A proline at the start of a helix lay within the site studied here, on the Arm DNA-binding domain-containing protein from Flavobacteriales. The site also took in a largely polar loop, adjoining strand residues and part of another helix. The binder was a nanobody (VHH) of 119 residues.

Target sequence: MNKTFNLLFFIKKNKIRTNGTAPIYLRITIDGKAADIAAKRYIGPQKWDGKAHKALGNSQEARTLNVYLKTLEQQV

Starting nanobody sequence: EVQLVESGGGLVQPGRSLTLSCAASGFTVSSSFVGWYRQAPGKQRELVAAIDSIGTFYADSVKGRFTISRDNAKNSIYLQMNSLRPEDTALYYCARIVFEGIFDSKIYWGQGTQVTVSS

Backbone model:
């Protein structure tokens, strides 16, 4: 039985708010079918690491956000 | 000092095209997060299109009809607006968006240029 299961954080660039931040979503993919769950967090697009799927940098704000995202991922 | 000066607004018929221009000074467009916002009467100001070093960003309502571009030599950005609809009627603002942290932004606004789409 070859079912695949993947989790991926990303930002929705088409949902940028007036302050310029983009919402973060968690994509859950099972056998190639995806569903998106809001992470209920926002980030400046240039502060997002699209390859590592987390906030860039080591500021307290970035570290706090990345811990939150990891915690959310583990609850799925 | 940061300045953004819009031009190119006007009255156009539905289905027609219009190009907005924004001349920037006091910063370098090519290394900045810049874009176009609009505000229709009675509505909140919304981001329409933006561009930075990693790519372009479009609101769903304009994707496929509007194109943002920049000319680094002229330190300018442009908004090509095709297939205009009455709901595109708004005051259009050029803006520079600056993040000091990862959540908080300061936005430098232009004066705005009016676009009116009406028969």
């Amino acid at each position: 039985m070859n079912k695949t299961f993947n989790l991926l954080f990303f930002i929705k660039k088409n949902k940028i708010r007036t302050n310029g931040t983009a919402p973060i979503y968690l994509r859950i993919t099972i056998d190639g079918k995806a569903a998106d769950i809001a992470a209920k967090r926002y980030i400046g697009p240039q502060k997002w690491d699209g390859k590592a799927h987390k906030a860039l940098g080591n500021s307290q704000e970035a570290r706090t956000l990345n811990v939150y995202l990891k915690t959310l991922e583990q609850q799925v | 000092e940061v300045q953004l000066v819009e031009s190119g607004g006007g009255l156009v018929q539905p289905g027609r095209s219009l190009t907005l221009s924004c001349a920037a000074s006091g910063f370098t467009v090519s290394s900045s997060f810049v874009g176009w916002y609009r505000q229709a009467p009675g509505k909140q100001r919304e981001l329409v299109a933006a561009i930075d070093s990693i790519g372009t960003f479009y609101a769903d309502s304009v994707k496929g009809r509007f194109t943002i571009s920049r000319d680094n030599a002229k330190n300018s950005i442009y908004l090509q607006m095709n297939s205009l609809r009455p709901e595109d009627t708004a005051l259009y603002y050029c803006a520079r968006i600056v993040f000091e942290g990862i959540f908080d932004s300061k936005i430098y606004w232009g004066q705005g240029t009016q676009v009116t789409v009406s028969s």

All structures and effects on binding were computed, and none was tested by experiment. Each mutant was built from and compared with the best design up to that point, called the working design. Residues are numbered sequentially along each chain, without an antibody numbering scheme.

## Mutant 1: Ser105→Trp

Ser105, in the binder's CDR3, formed a hydrogen bond to the backbone of Asn19 in the target's loop. Engineered into the starting design, Ser105→Trp was predicted to loosen binding greatly and was discarded. The mutant could not be placed reliably on the target. Losing the hydroxyl and forcing a bulky indole against the loop may both have contributed.

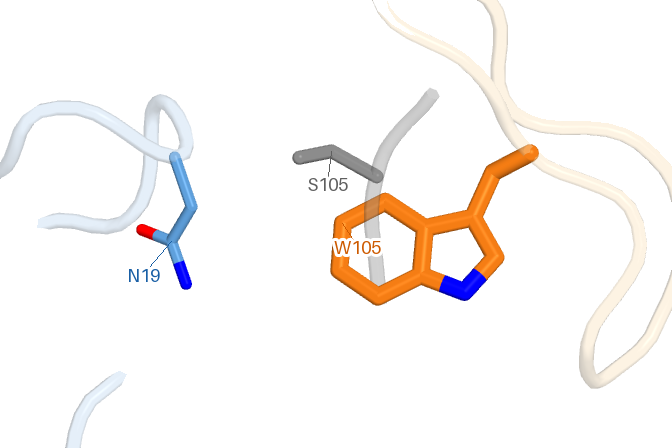
Ser105→Trp overlaid on the earlier pose near target Asn19, with the old side chain in gray, the new one in orange and the target in blue. In every panel, a dashed line is a polar contact in that particular model; only those that persist from model to model count as bonds in the text.

## Mutant 2: Phe33→Leu

Phe33 in CDR1 rested against target Pro45, the helix-opening proline, and its neighbor Gln46. Modeling marked Phe33→Leu as a probable large impairment, so phenylalanine stayed. No dependable complex emerged. Aromatic rings often stack well on proline, and leucine, though hydrophobic, presumably lacked the flat face needed.

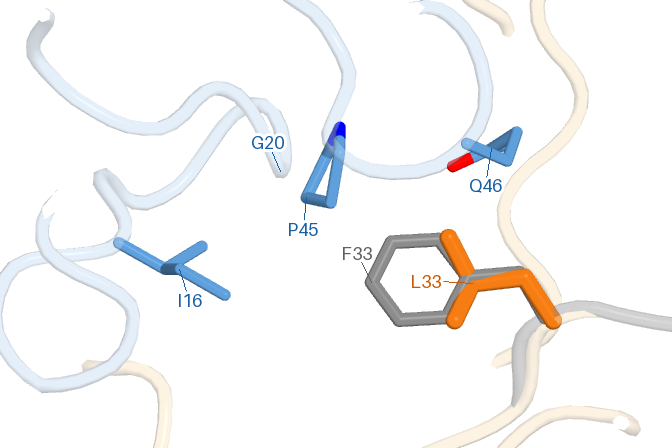
Phe33→Leu superimposed on the earlier pose, with target Ile16, Gly20, Pro45 and Gln46.

## Mutant 3: Phe33→Thr

The same binder ring, lying on target Pro45 and Gln46, was exchanged for a small, branched alcohol. Carrying Phe33→Thr, the binder was severely impaired in predicted binding relative to the working design, and the edit was dropped. Its position on the target was uncertain, but threonine was probably too short to cover the proline.

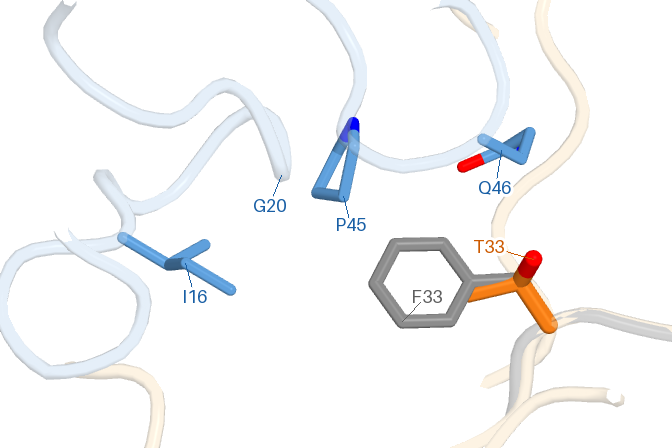
Phe33→Thr laid over the earlier pose, beside target Ile16, Gly20, Pro45 and Gln46.

## Mutant 4: Ile97→Leu

Ile97 in CDR3, which sat against target Gly20, was replaced by its isomer. By the model's reckoning, the Ile97→Leu mutant was a far weaker binder than the working design, and it was set aside. Its contacts could not be assigned with confidence. Glycine lets a partner approach the backbone closely, so even moving a branch point may have spoiled the fit.

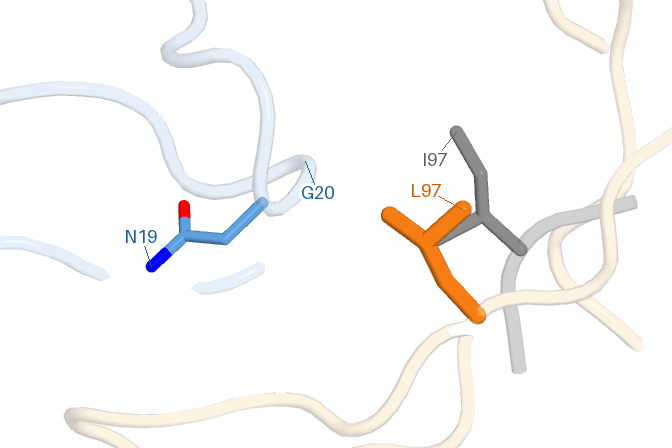
Ile97→Leu with target Asn19 and Gly20.

## Mutant 5: Phe33→Trp

A larger aromatic residue took the place of binder Phe33, the partner of target Pro45 and Gln46. After Phe33→Trp, the complex was expected to form less readily, and the working design stood. No trustworthy pose was obtained, although the penalty was milder than with leucine or threonine. An aromatic face may have compensated in part for an ill-fitting size.

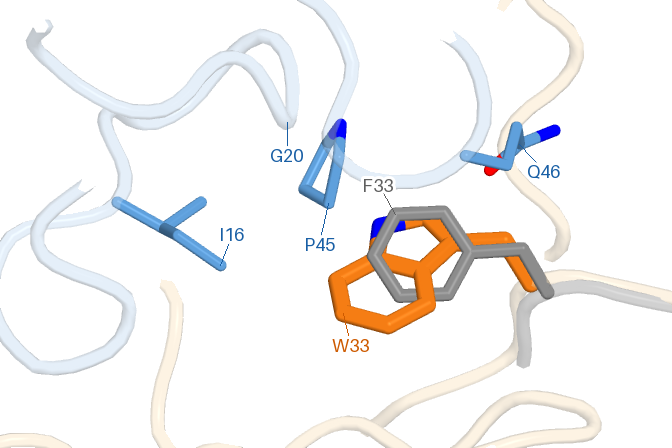
Phe33→Trp near target Ile16, Gly20, Pro45 and Gln46.

## Mutant 6: Ser105→Asp

Binder Ser105, hydrogen-bonded to the backbone of target Asn19, was changed to a short acidic residue. With Ser105→Asp, the modeled association seemed to deteriorate sharply, and serine was kept. The binding geometry was unresolved. If serine donated its hydrogen bond to a backbone carbonyl, a carboxylate could not have done the same.

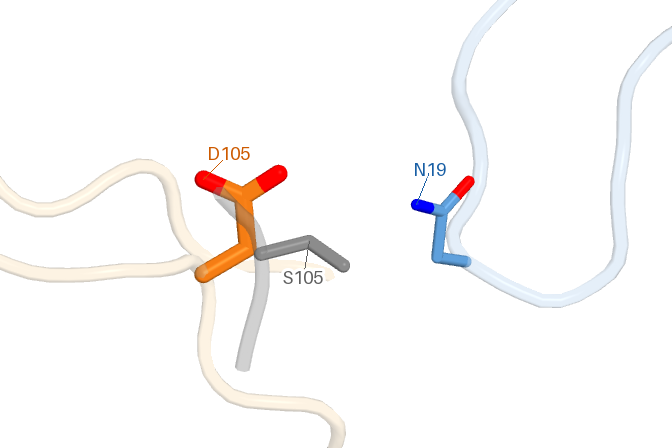
Ser105→Asp placed on the earlier pose, next to target Asn19.

## Mutant 7: Phe57→His

Phe57 in CDR2 spanned target Lys13, Ile16 and Pro45, linking the loop to the helix. Introduced into the working design, Phe57→His loosened predicted binding and was not retained. The model settled on no reliable arrangement. The smaller, more polar imidazole was probably a poorer cover for the aliphatic surfaces of these residues.

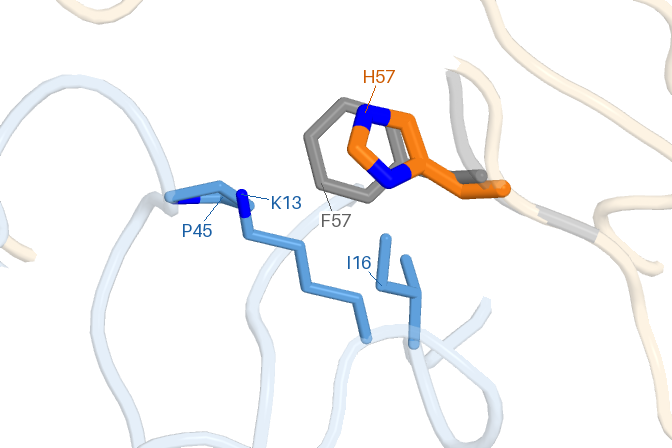
Phe57→His with target Lys13, Ile16 and Pro45.

## Mutant 8: Ile102→Leu

Ile102 in CDR3 nestled among target Ile43, Lys47, Glu61 and Leu65, while its backbone hydrogen-bonded to Glu61 and to the backbone of Gly44. The computed verdict on Ile102→Leu was a probable improvement, and this mutant became the working design. Leucine preserved the hydrogen bonds and most of the packing, but touched target Ala62 in place of Leu65. Branching farther from the backbone may have suited this recess between strand and helices.

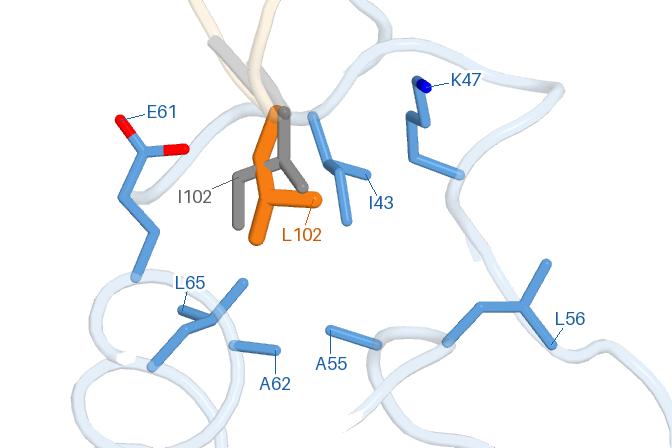
Ile102→Leu among target Ile43, Lys47, Glu61, Ala62 and Leu65.

## Mutant 9: Tyr58→His

Tyr58 in CDR2 only grazed target Lys13 and Asn14. Carrying Tyr58→His, the binder was essentially unchanged in predicted binding, and the working design kept tyrosine. Histidine made just a glancing contact with Asn14, suggesting that this position contributed little with either ring.

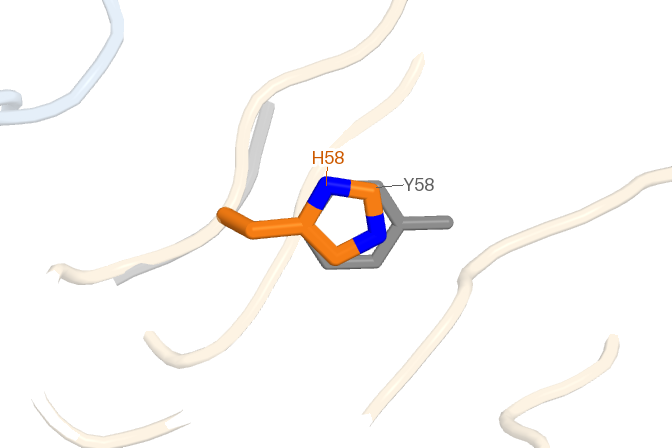
Tyr58→His, with no target residue near enough to be drawn.

## Mutant 10: Ile107→Asn

Ile107 in CDR3 leaned on target Asn19. The model judged the Ile107→Asn mutant a much weaker binder than the working design, and it went no further. No well-defined complex was available to inspect. Although Asn19 is polar, it seemed to be better served by nonpolar packing here than by another amide.

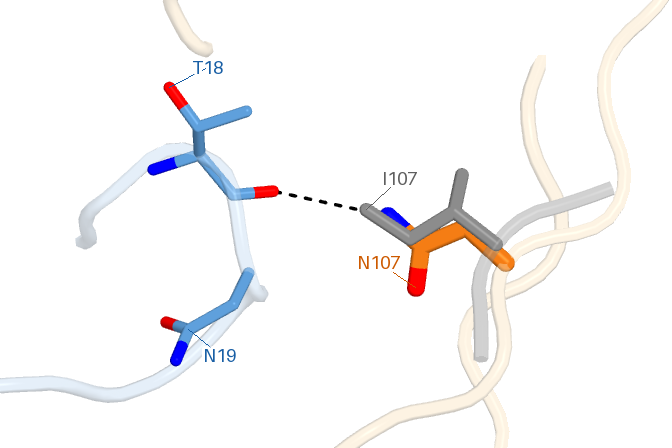
Ile107→Asn beside target Thr18 and Asn19.

## Mutant 11: Phe33→Asn

A small amide replaced binder Phe33, which had covered target Pro45 and Gln46. Following Phe33→Asn, the complex was predicted to form far less readily, and the edit was rejected. Its new contacts remained uncertain. Every nonaromatic replacement had cost more than tryptophan, supporting the inference that this surface preferred a ring of phenylalanine's size.

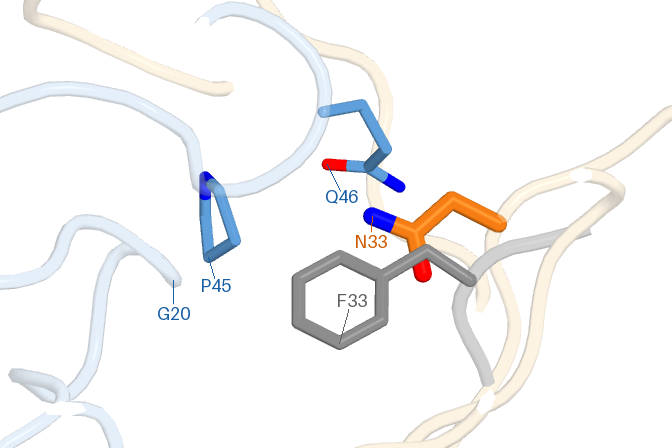
Phe33→Asn with target Gly20, Pro45 and Gln46.

## Mutant 12: Leu102→Asp

The binder's adopted Leu102 contacted target Ile43, Lys47, Glu61 and Ala62. With Leu102→Asp, the computed association appeared to weaken drastically, so leucine remained. The mutant had no credible docked structure. Aspartate would have put a charge in a partly nonpolar recess beside Glu61, a cost that nearby Lys47 apparently could not offset.

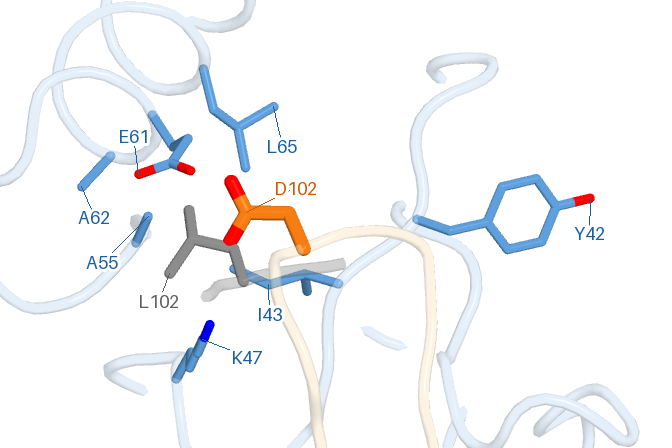
Leu102→Asp among target Ile43, Lys47, Glu61, Ala62 and Leu65.

## Mutant 13: Ser105→Tyr

Another hydroxyl-bearing residue was substituted for binder Ser105, which bonded to the backbone of target Asn19. Built into the working design, Ser105→Tyr greatly loosened modeled binding and was abandoned. The pose was again indeterminate. Taken with tryptophan and aspartate, the result suggested that the position needed a hydroxyl held close to the binder's backbone.

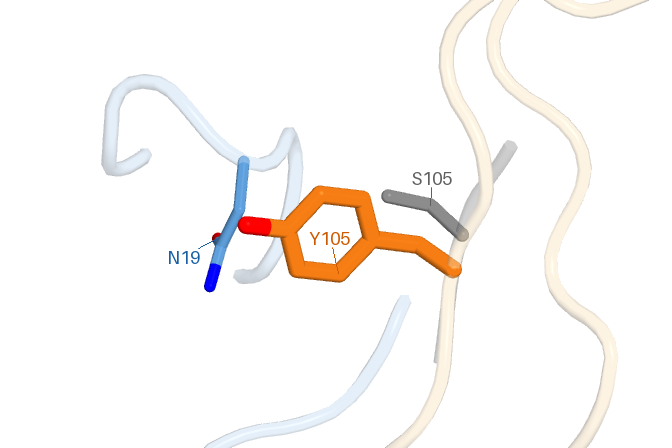
Ser105→Tyr next to target Asn19.

## Mutant 14: Phe99→Asn

Phe99 in CDR3 lay across target Gly20, Thr21, Gly44 and Pro45. For Phe99→Asn, the prediction was a probable severe impairment, and the working design was left alone. The new side chain could not be located reliably on the target. Asparagine probably offered too little surface to cover a patch where glycines left the backbone exposed.

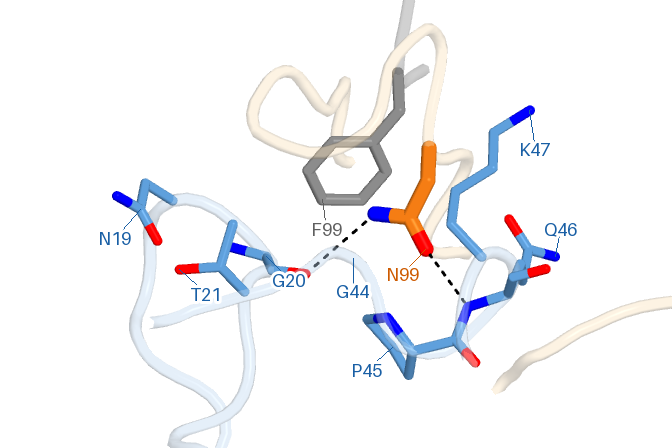
Phe99→Asn with target Gly20, Thr21, Gly44, Pro45 and their neighbors.

## Mutant 15: Phe99→His

Binder Phe99, over target Gly20, Thr21, Gly44 and Pro45, was next changed to a polar ring. Once the binder underwent Phe99→His, its complex was expected to form less readily, and phenylalanine was retained.

Histidine still touched Gly44 and Pro45 but traded Gly20 and Thr21 for Gln46 and Lys47. Elsewhere, binder Asp52 lost a hydrogen bond to target Gln46, and binder Phe57 lost contact with Pro45. A ring seemed to preserve more than asparagine had, yet this one apparently failed to bridge the patch and unsettled its neighbors.

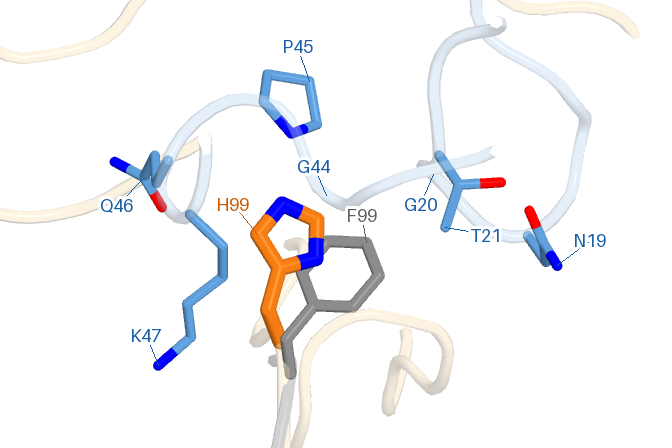
Phe99→His near target Gly20, Thr21, Gly44, Pro45, Gln46 and Lys47.

## Mutant 16: Ile97→Phe

An aromatic ring replaced binder Ile97, which abutted target Gly20. Bearing Ile97→Phe, the binder was heavily impaired in computed binding compared with the working design, and the edit was not carried forward. No convincing pose resulted. Since leucine had also fared badly, isoleucine's shape probably mattered more than hydrophobicity alone.

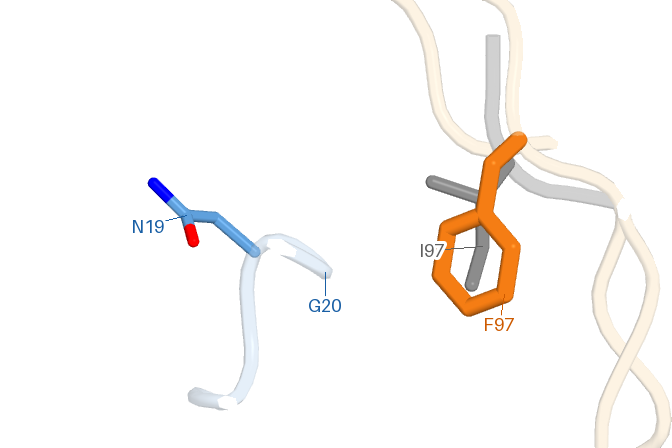
Ile97→Phe overlaid on the earlier pose, with target Asn19 and Gly20.

## Mutant 17: Phe57→Tyr

A hydroxyl was added to binder Phe57, the ring contacting target Lys13, Ile16 and Pro45. By the model's estimate, the Phe57→Tyr mutant was a far stronger binder than the working design, which it replaced. Tyrosine touched the same residues and showed no new hydrogen bond to the target, so the contacts did not explain the gain. Unlike histidine, it kept the whole benzene ring, and its hydroxyl may have suited the polar surroundings.

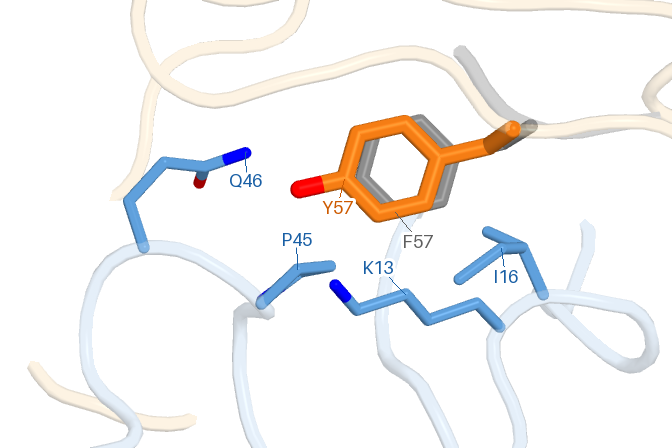
Phe57→Tyr with target Lys13, Ile16, Pro45 and Gln46.

## Mutant 18: Phe103→Val

In the working design, Phe103 of CDR3 lay against the target helix at Glu61 and Leu65. With Phe103→Val, the predicted association seemed to improve, and the edit was kept. Valine merely brushed target Asn19, Thr21, Tyr42, Ile43 and Glu61, but neighboring binder Leu102 gained contact with Leu65. The benefit may therefore have been indirect, with the smaller side chain leaving leucine room to settle.

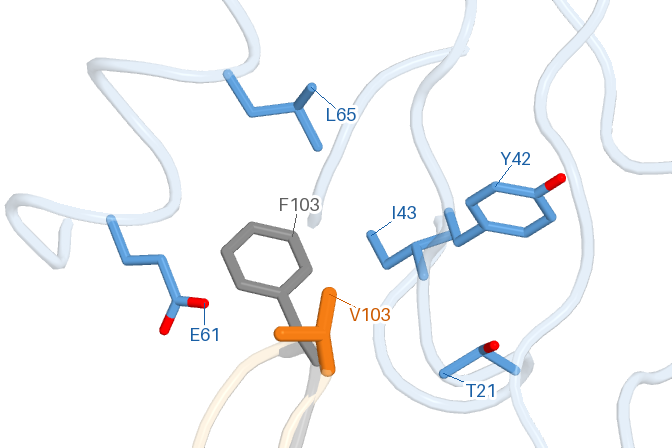
Phe103→Val near target Thr21, Tyr42, Ile43, Glu61 and Leu65.

## The final design

The highest-ranked design of the series combined Phe57→Tyr, Ile102→Leu and Phe103→Val. It was predicted to bind far better than the starting nanobody, and its interface was modeled with confidence.

Final nanobody sequence: EVQLVESGGGLVQPGRSLTLSCAASGFTVSSSFVGWYRQAPGKQRELVAAIDSIGTYYADSVKGRFTISRDNAKNSIYLQMNSLRPEDTALYYCARIVFEGLVDSKIYWGQGTQVTVSS

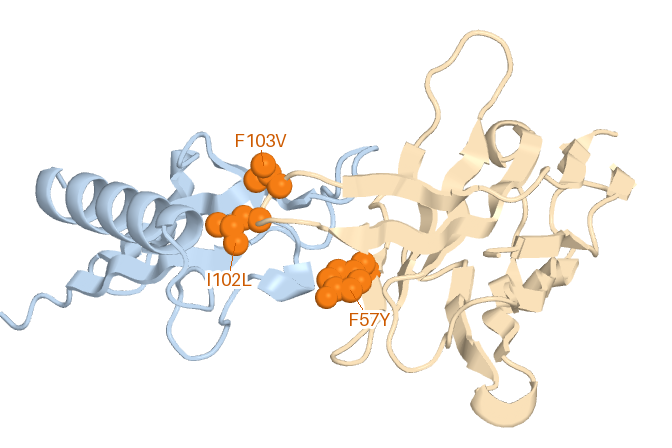
The whole final complex, with the target in pale blue, the binder in pale orange and the side chains of binder Tyr57, Leu102 and Val103 as orange spheres.

## What the predictions favored

The predictions favored a cluster of binder aromatic rings around target Pro45: phenylalanine at positions 33 and 99, and tyrosine at 57. In the recess lined by target Ile43, Lys47, Glu61, Ala62 and Leu65, they favored Leu102, anchored by backbone hydrogen bonds and flanked by a compact valine at 103.

Along the target's loop, the preferred binder residues were Ile97 against Gly20, Ile107 against Asn19, and Ser105 bonded to the Asn19 backbone. The modeled interface also included hydrogen bonds from framework Tyr37 and Arg45 to target Thr18, and from binder Asp52 to target Gln46. Framework Asp60 hydrogen-bonded to target Asn14 and formed a salt bridge with Lys15. Positions 37, 45, 52 and 60 were never edited, so their importance went untested, while peripheral position 58 tolerated histidine.

The changes to avoid, on these predictions, were removing the ring at 33 or 99, enlarging it at 33, and using histidine at 57 or 99. Reshaping Ile97, adding bulk or negative charge at 105, and placing aspartate at 102 or asparagine at 107 were all strongly disfavored. Despite its many polar residues, the site appeared to reward closely fitted aromatic and aliphatic side chains, supported by hydrogen bonds to its exposed backbone.